Reading a binder's contacts on a response regulator, one replacement at a time

The target is a response regulator from a Deltaproteobacteria bacterium, a member of a family of bacterial signalling proteins. The binder is a small helical protein of 66 residues. Every structure here, and every shift in binding, comes from computation; none has been checked at the bench.

Target sequence: MEVKEVLTLVDAAKICNVSHMTMWRWAKQGKIKTFKTLGGHHRVLWTDMIKFLEENGMDHLPERVKPRKKKVLFISDPLVGAEELVQKLRETGFLIEWATEGFEAGRTFSAFNPDCVVLNFSTPGINGPLICKTLKYDPATSPVKIIVLSDNNIHKEEALEEIGADILLPLSDNYSLLYKKILSICR
Starting binder sequence: MEEDMNNDEIGFLMFNLEHHKDMSDEELREYLKKKLKYLGFDDPKKAKKYIDKIMKEFKKYMKENQ

In silico complex, binder last:
Amino acid sequence: MEVKEVLTLVDAAKICNVSHMTMWRWAKQGKIKTFKTLGGHHRVLWTDMIKFLEENGMDHLPERVKPRKKKVLFISDPLVGAEELVQKLRETGFLIEWATEGFEAGRTFSAFNPDCVVLNFSTPGINGPLICKTLKYDPATSPVKIIVLSDNNIHKEEALEEIGADILLPLSDNYSLLYKKILSICR
Amino acid sequence: MEEDMNNDEIGFLMFNLEHHKDMSDEELREYLKKKLKYLGFDDPKKAKKYIDKIMKEFKKYMKENQ
């Protein structure tokens, strides 16, 4: 048995079969003992992970862990033909939520704890750059993967790095590429 | 960013505070001050206005959802 002495919150979340946001919340609540690196990222000692599992009746989880469905939140006004994409994603095993404005997006994000956000920068009334920067600023949400859809005909790597998105795609009525990117980024 | 923050932006930031609900009010305000500066809201008077509104909405939200 070779187990890491120190786990990331992502590793800990996988062991517990919960989202990274849930694991971060447990760390903040003191339900699991953590420490922070110099970069401000939470870490869990393996011994503390084992203690947490035992205290919560979860010490058998490694042998019976079921695959957790990945969660995708769409933040966009309605998209033509997207119902078929959403249906295909659900049939593939994803949980899907959709928000059409910034307040609703905040509420849904908090309640849903997505693994991935698909964010349409062309949605009226949504400040896409603010959403991206907000999520990437905070260690609790920075692991969430962000796919940005833009109707800008020019995609620049500098814009991707500046806004903190993981993937930048052109806004399109053909969702085959978006579907493939969601599969790739939301393992 | 010189534009005033609208209610949707305030709401998004307010819900994001749930990840920090264990912080004291003073800690949350300092966190928000740094976050708003990072987001480009550097004007001290506007930043204080936004922080006050976000904190008020967050405390109302937390009370209603406990």

In the model, the starting design lays two helices and the loops beside them against the target. On binder helix 1, F12 reaches A105, G106, I131, T134 and L135, while F15 rests on F103, G106 and R107. L13 and N16 both touch T134, E9 hydrogen-bonds to N127, and E18 hydrogen-bonds to S110. D8 hydrogen-bonds to the backbone of F103, although it sits near the like-charged E101. H19 lies against A140 and T141, and H20, in the loop that follows, hydrogen-bonds to D138. From binder helix 2, Y31, K35 and Y38 all meet Y137, and L39 covers K133. F41, just beyond, touches L130. This design is the first reference. Each trial changes the current reference, and a replacement is kept only if the predicted binding improves.

Does F15→Y weaken or strengthen binding to the target? It weakens it, by prediction, so the reference stays as it is. On binder helix 1, Y15 touches the same target residues as F15 did: F103, G106 and R107. The contacts therefore don't account for the loss. One possible reason is that tyrosine's added hydroxyl, a polar group, is less at ease in this spot than a plain ring.

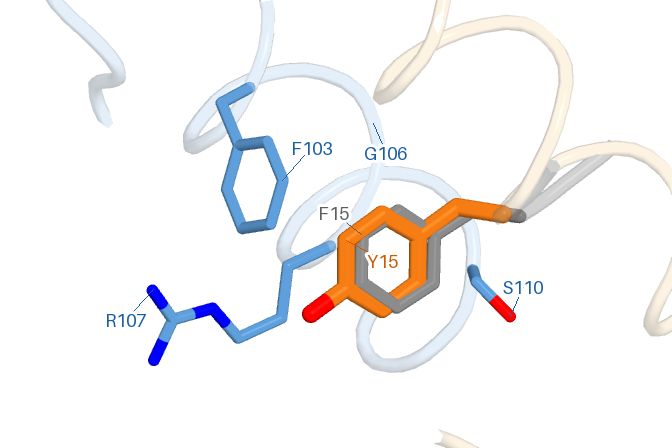
F15→Y on the binder near target residues F103, G106, R107 and S110, with the old side chain gray, the new one orange and the target's residues blue. Throughout, dashed lines are the polar contacts of just the one model drawn; the text goes by what most predictions agree on, which may be fewer bonds.

Does Y38→W make this binder a weaker binder of the target? Yes, much weaker, according to the prediction, and the replacement is dropped. In the reference, Y38 on helix 2 lies against the target's K133 and Y137. With tryptophan, the model no longer settles on a trustworthy placement, so there are no new contacts to read. Tryptophan's greater bulk may not fit here.

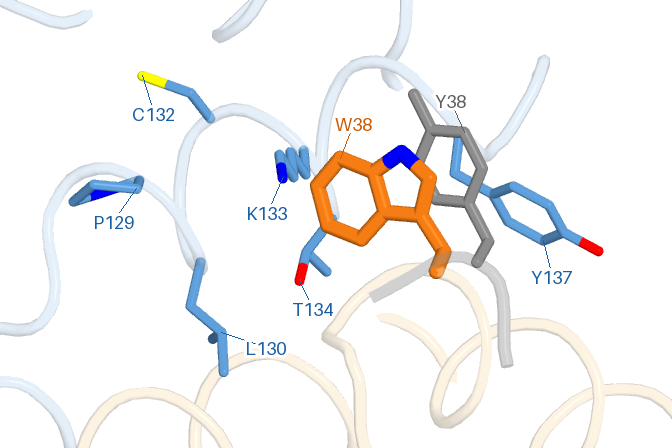
Y38→W laid onto the earlier design's pose, near target residues K133, T134, Y137 and L130.

I'm worried H19→F might wreck binding. Should I be? No, the model expects it to enhance binding, and F19 joins the reference. H19, near the end of helix 1, touched only A140 and T141. F19 keeps both and adds M21, R25, F109 and S110, while its own backbone hydrogen-bonds to W24. A likely reason is that a greasy aromatic ring suits this partly hydrophobic patch better than the more polar histidine.

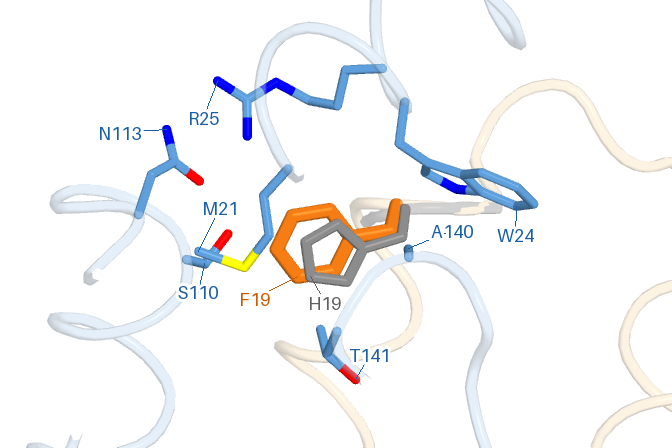
H19→F on the binder near target residues M21, W24, R25, S110, A140 and T141.

Predict the consequence of K34→F for target engagement. Probably much weaker engagement, so K34 stays. This position on helix 2 only grazes the target's Y137, both before and after the replacement. The contacts offer no explanation for so large a predicted drop. Perhaps trading a charged side chain for a large greasy one is costly where the target gives it so little cover.

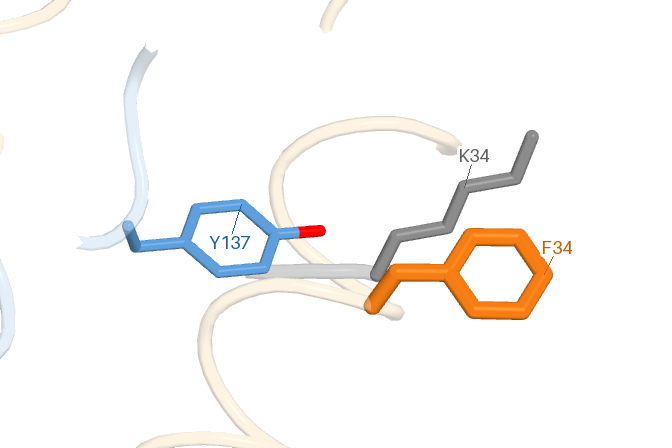
K34→F on the binder near target residue Y137.

Is binding to the target preserved, improved, or reduced following F15→M + F19→Y? Reduced, and by a large margin in the prediction; the reference keeps both phenylalanines. F15 had F103, G106 and R107 as neighbors, and F19 had its broad set around M21, F109 and A140. Neither new side chain gets a reliable position in the model. Both replacements alter an aromatic contact, one by removing the ring and the other by adding a polar group, but the pair can't show which matters more.

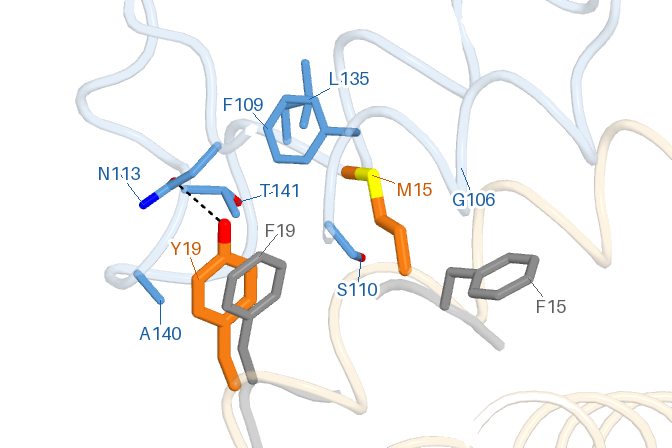
F15→M + F19→Y on the binder near target residues G106, F109, S110, A140 and T141.

Does L13→K weaken or strengthen binding to the target? It weakens it severely, as modelled, and L13 is retained. In the reference, L13 on helix 1 rests against the target's T134. Once lysine takes its place, the computed pose can't be trusted. A plausible reason is that a charged side chain is a poor substitute for a greasy one at this contact.

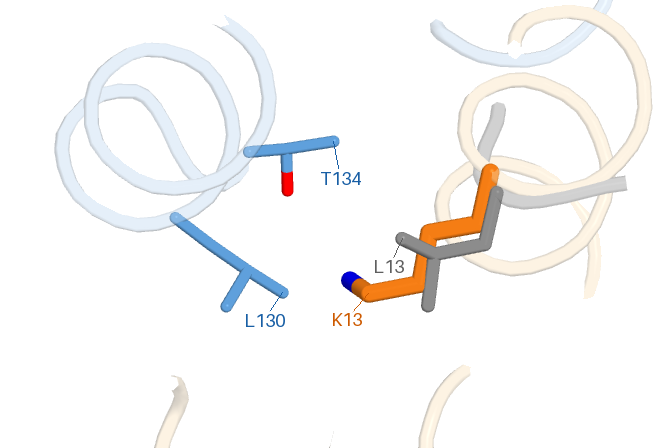
L13→K on the binder near target residues L130 and T134.

Does K35→W + Y38→F make this binder a weaker binder of the target? Yes, weaker is the prediction, and neither replacement is kept. On helix 2, W35 still meets T134 and Y137, and F38 still meets K133 and Y137. What disappears is elsewhere: D8's hydrogen bond to the backbone of F103. That loss may contribute, but the trial can't divide the blame between the two replacements.

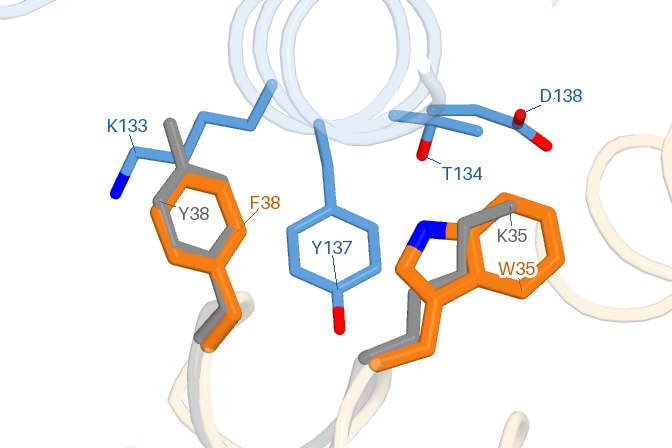
K35→W + Y38→F on the binder near target residues K133, T134, Y137 and D138.

I'm worried H20→N might wreck binding. Should I be? No, it seems to leave binding about where it was, in the model's estimate. With nothing gained, the reference keeps H20. The loop residue N20 still hydrogen-bonds to the target's D138, though it gives up the broader contact that histidine made there. Keeping that polar link may be why so little changes.

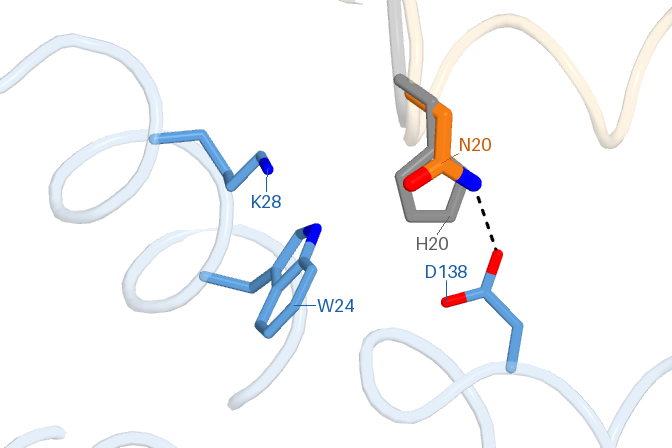
H20→N on the binder near target residues W24, K28 and D138.

Predict the consequence of K35→L for target engagement. Probably stronger engagement, so L35 enters the reference alongside F19. Leucine touches the same two residues as lysine did, T134 and Y137. Helix 1 shifts its contacts too: D8 now touches E101 and hydrogen-bonds to the backbone of G102, and L13 reaches L130. A compact, uncharged side chain may simply suit the surface beside Y137 better than a charged one.

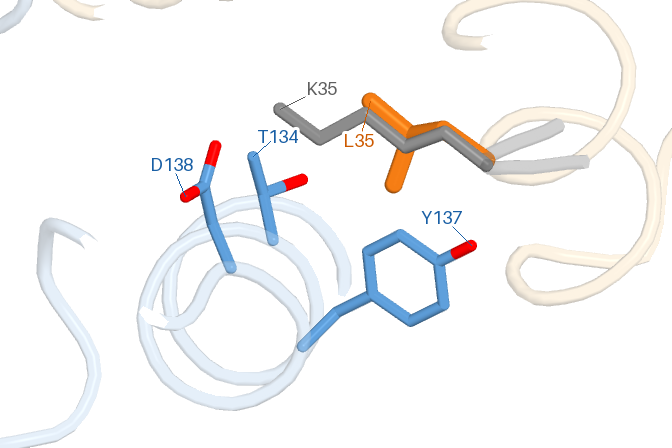
K35→L on the binder near target residues T134, Y137 and D138.

Is binding to the target preserved, improved, or reduced following D8→N? Preserved, more or less, as predicted, and D8 remains in the reference. Asparagine removes the negative charge that sat close to the target's E101. It also loses contact with E101 and the hydrogen bond to the backbone of G102, while keeping the one to the backbone of F103. Relief from like charges and the lost contacts may roughly cancel.

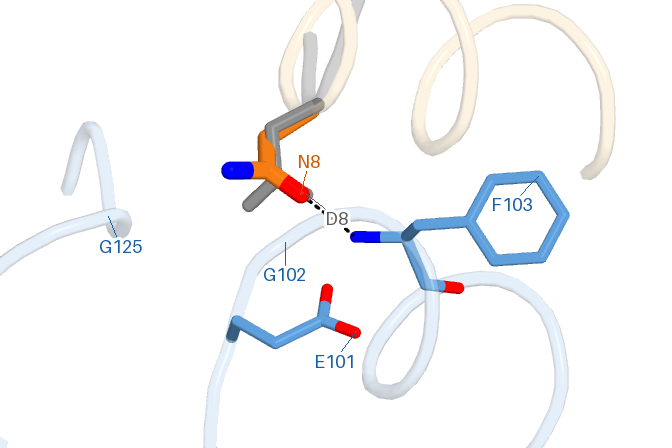
D8→N on the binder near target residues E101, G102, F103 and G125.

Does E9→M + E18→A weaken or strengthen binding to the target? The prediction is that it weakens it, so both glutamates stay. M9 touches more of the target than E9 did, adding I126 and I131 to N127 and L130, but it gives up the hydrogen bond to N127. A18 makes only slight contact with S110, and nearby N16 loses its contact with T134. The lost polar link at N127 may matter, though the trial can't separate the two replacements.

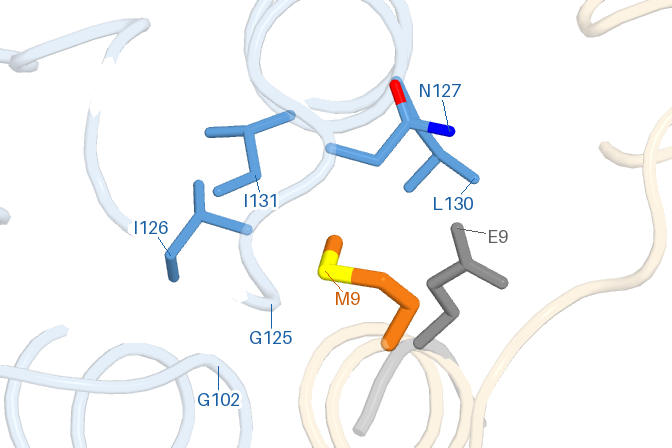
E9→M, from the paired trial with E18→A, near target residues I126, N127, L130 and I131.

Does D4→P make this binder a weaker binder of the target? No, predicted binding is about unchanged, and the reference carries on with D4. This loop residue has no lasting contact with the target, whether it is aspartate or proline. That fits the flat result: a change out here has little direct way to affect the interface.

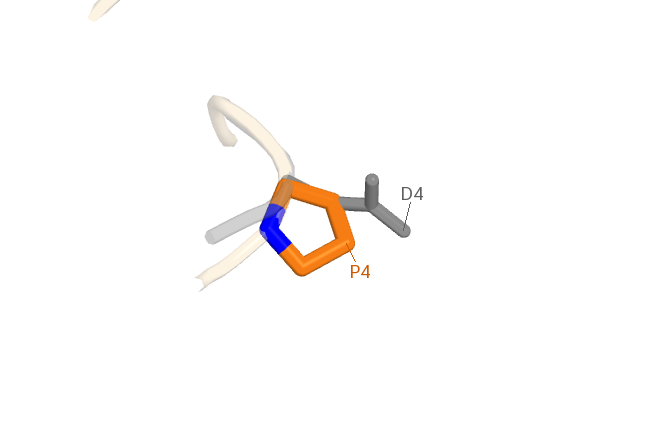
D4→P on the binder, with no target residue close enough to be drawn.

I'm worried K21→R + F41→W might wreck binding. Should I be? No, the computed binding holds about level, and the reference is unchanged. Residue 21 stays clear of the target and keeps its positive charge. W41, like F41, lies against L130, so one aromatic ring stands in for another. F12 gains contact with L130 and H20 loses its packing against D138, with little net effect.

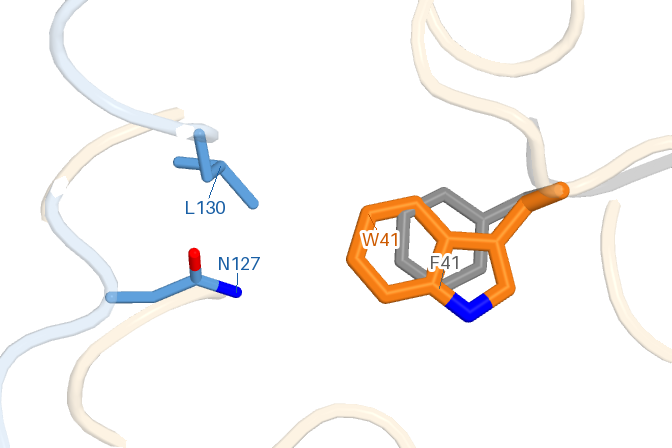
F41→W, from the paired trial with K21→R, near target residues N127 and L130.

Predict the consequence of E18→L + L35→F for target engagement. Probably far weaker engagement, so the reference keeps E18 and L35. Locally this is puzzling: L18 sits more firmly against S110 than E18 did, and F35 still meets T134 and Y137. Farther off, D8 loses E101 and L13 loses L130. Phenylalanine's extra bulk might disturb the fit, but the pairing leaves the cause open.

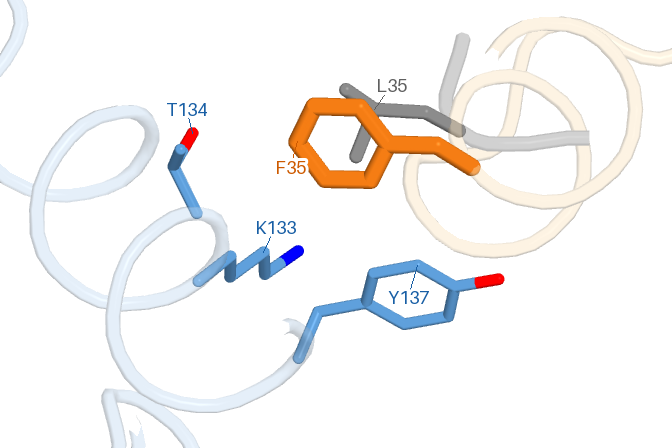
L35→F, from the paired trial with E18→L, near target residues K133, T134 and Y137.

Is binding to the target preserved, improved, or reduced following N16→M + E18→L? Improved, the model predicts, and both replacements are carried forward. N16 touched T134 and hydrogen-bonded to D138. M16 gives up that hydrogen bond but reaches T134, L135, D138 and T141. L18 only brushes S110, much as E18 brushed S110 and R25. The wider greasy contact at residue 16 is a plausible source of the gain, though L18 could share in it.

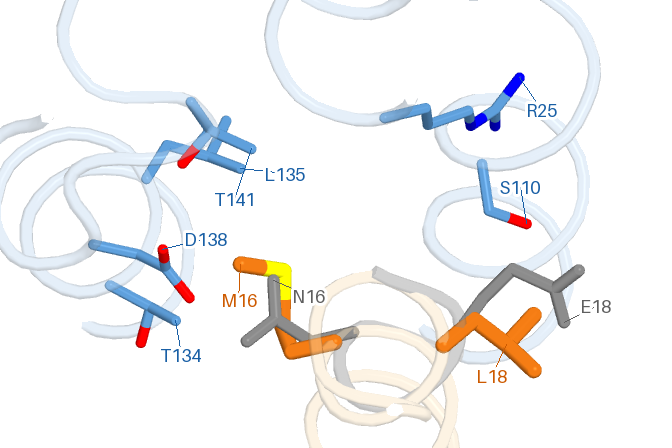
N16→M + E18→L on the binder near target residues S110, T134, L135, D138 and T141.

That reference is the overall best, and its predicted binding is far stronger than the starting design's. It carries H19→F, K35→L, N16→M and E18→L.

Final binder sequence: MEEDMNNDEIGFLMFMLLFHKDMSDEELREYLKKLLKYLGFDDPKKAKKYIDKIMKEFKKYMKENQ

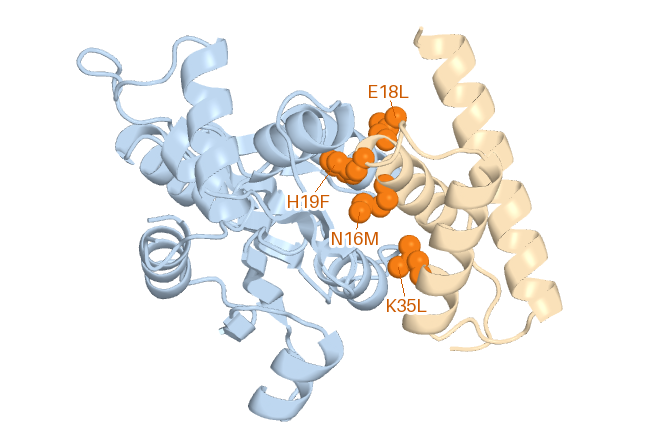
The whole final complex, with the target pale blue, the binder pale orange and the side chains that differ from the start shown as orange spheres.

What, then, does this target want from a binder? The predictions favor a greasy face on helix 1. F12, L13, F15, M16 and F19 together cover the target from F103 to L135 and on to A140 and T141. Phenylalanine is the best choice tried at 15 and 19, and a hydroxyl at 15 is best avoided. Tyrosine at 19 was tried only alongside a change at 15, so the case against it is less certain. Residue 13 should stay greasy, not charged. Methionine at 16 looks favorable, with the caution that it arrived together with L18.

On helix 2, the predictions favor leucine at 35, against T134 and Y137. The larger rings tried there did poorly, but always with a second replacement. Tyrosine should stay at 38, where tryptophan fared very badly, and phenylalanine is best avoided at 34.

Around this greasy core, polar side chains suit the edges. E9 pairs with N127, residue 20 needs a partner for D138, which histidine or asparagine can supply, and D8 or N8 can reach the backbone near F103. An aromatic ring at 41 suits L130. Residue 4, away from the target, seems free to vary.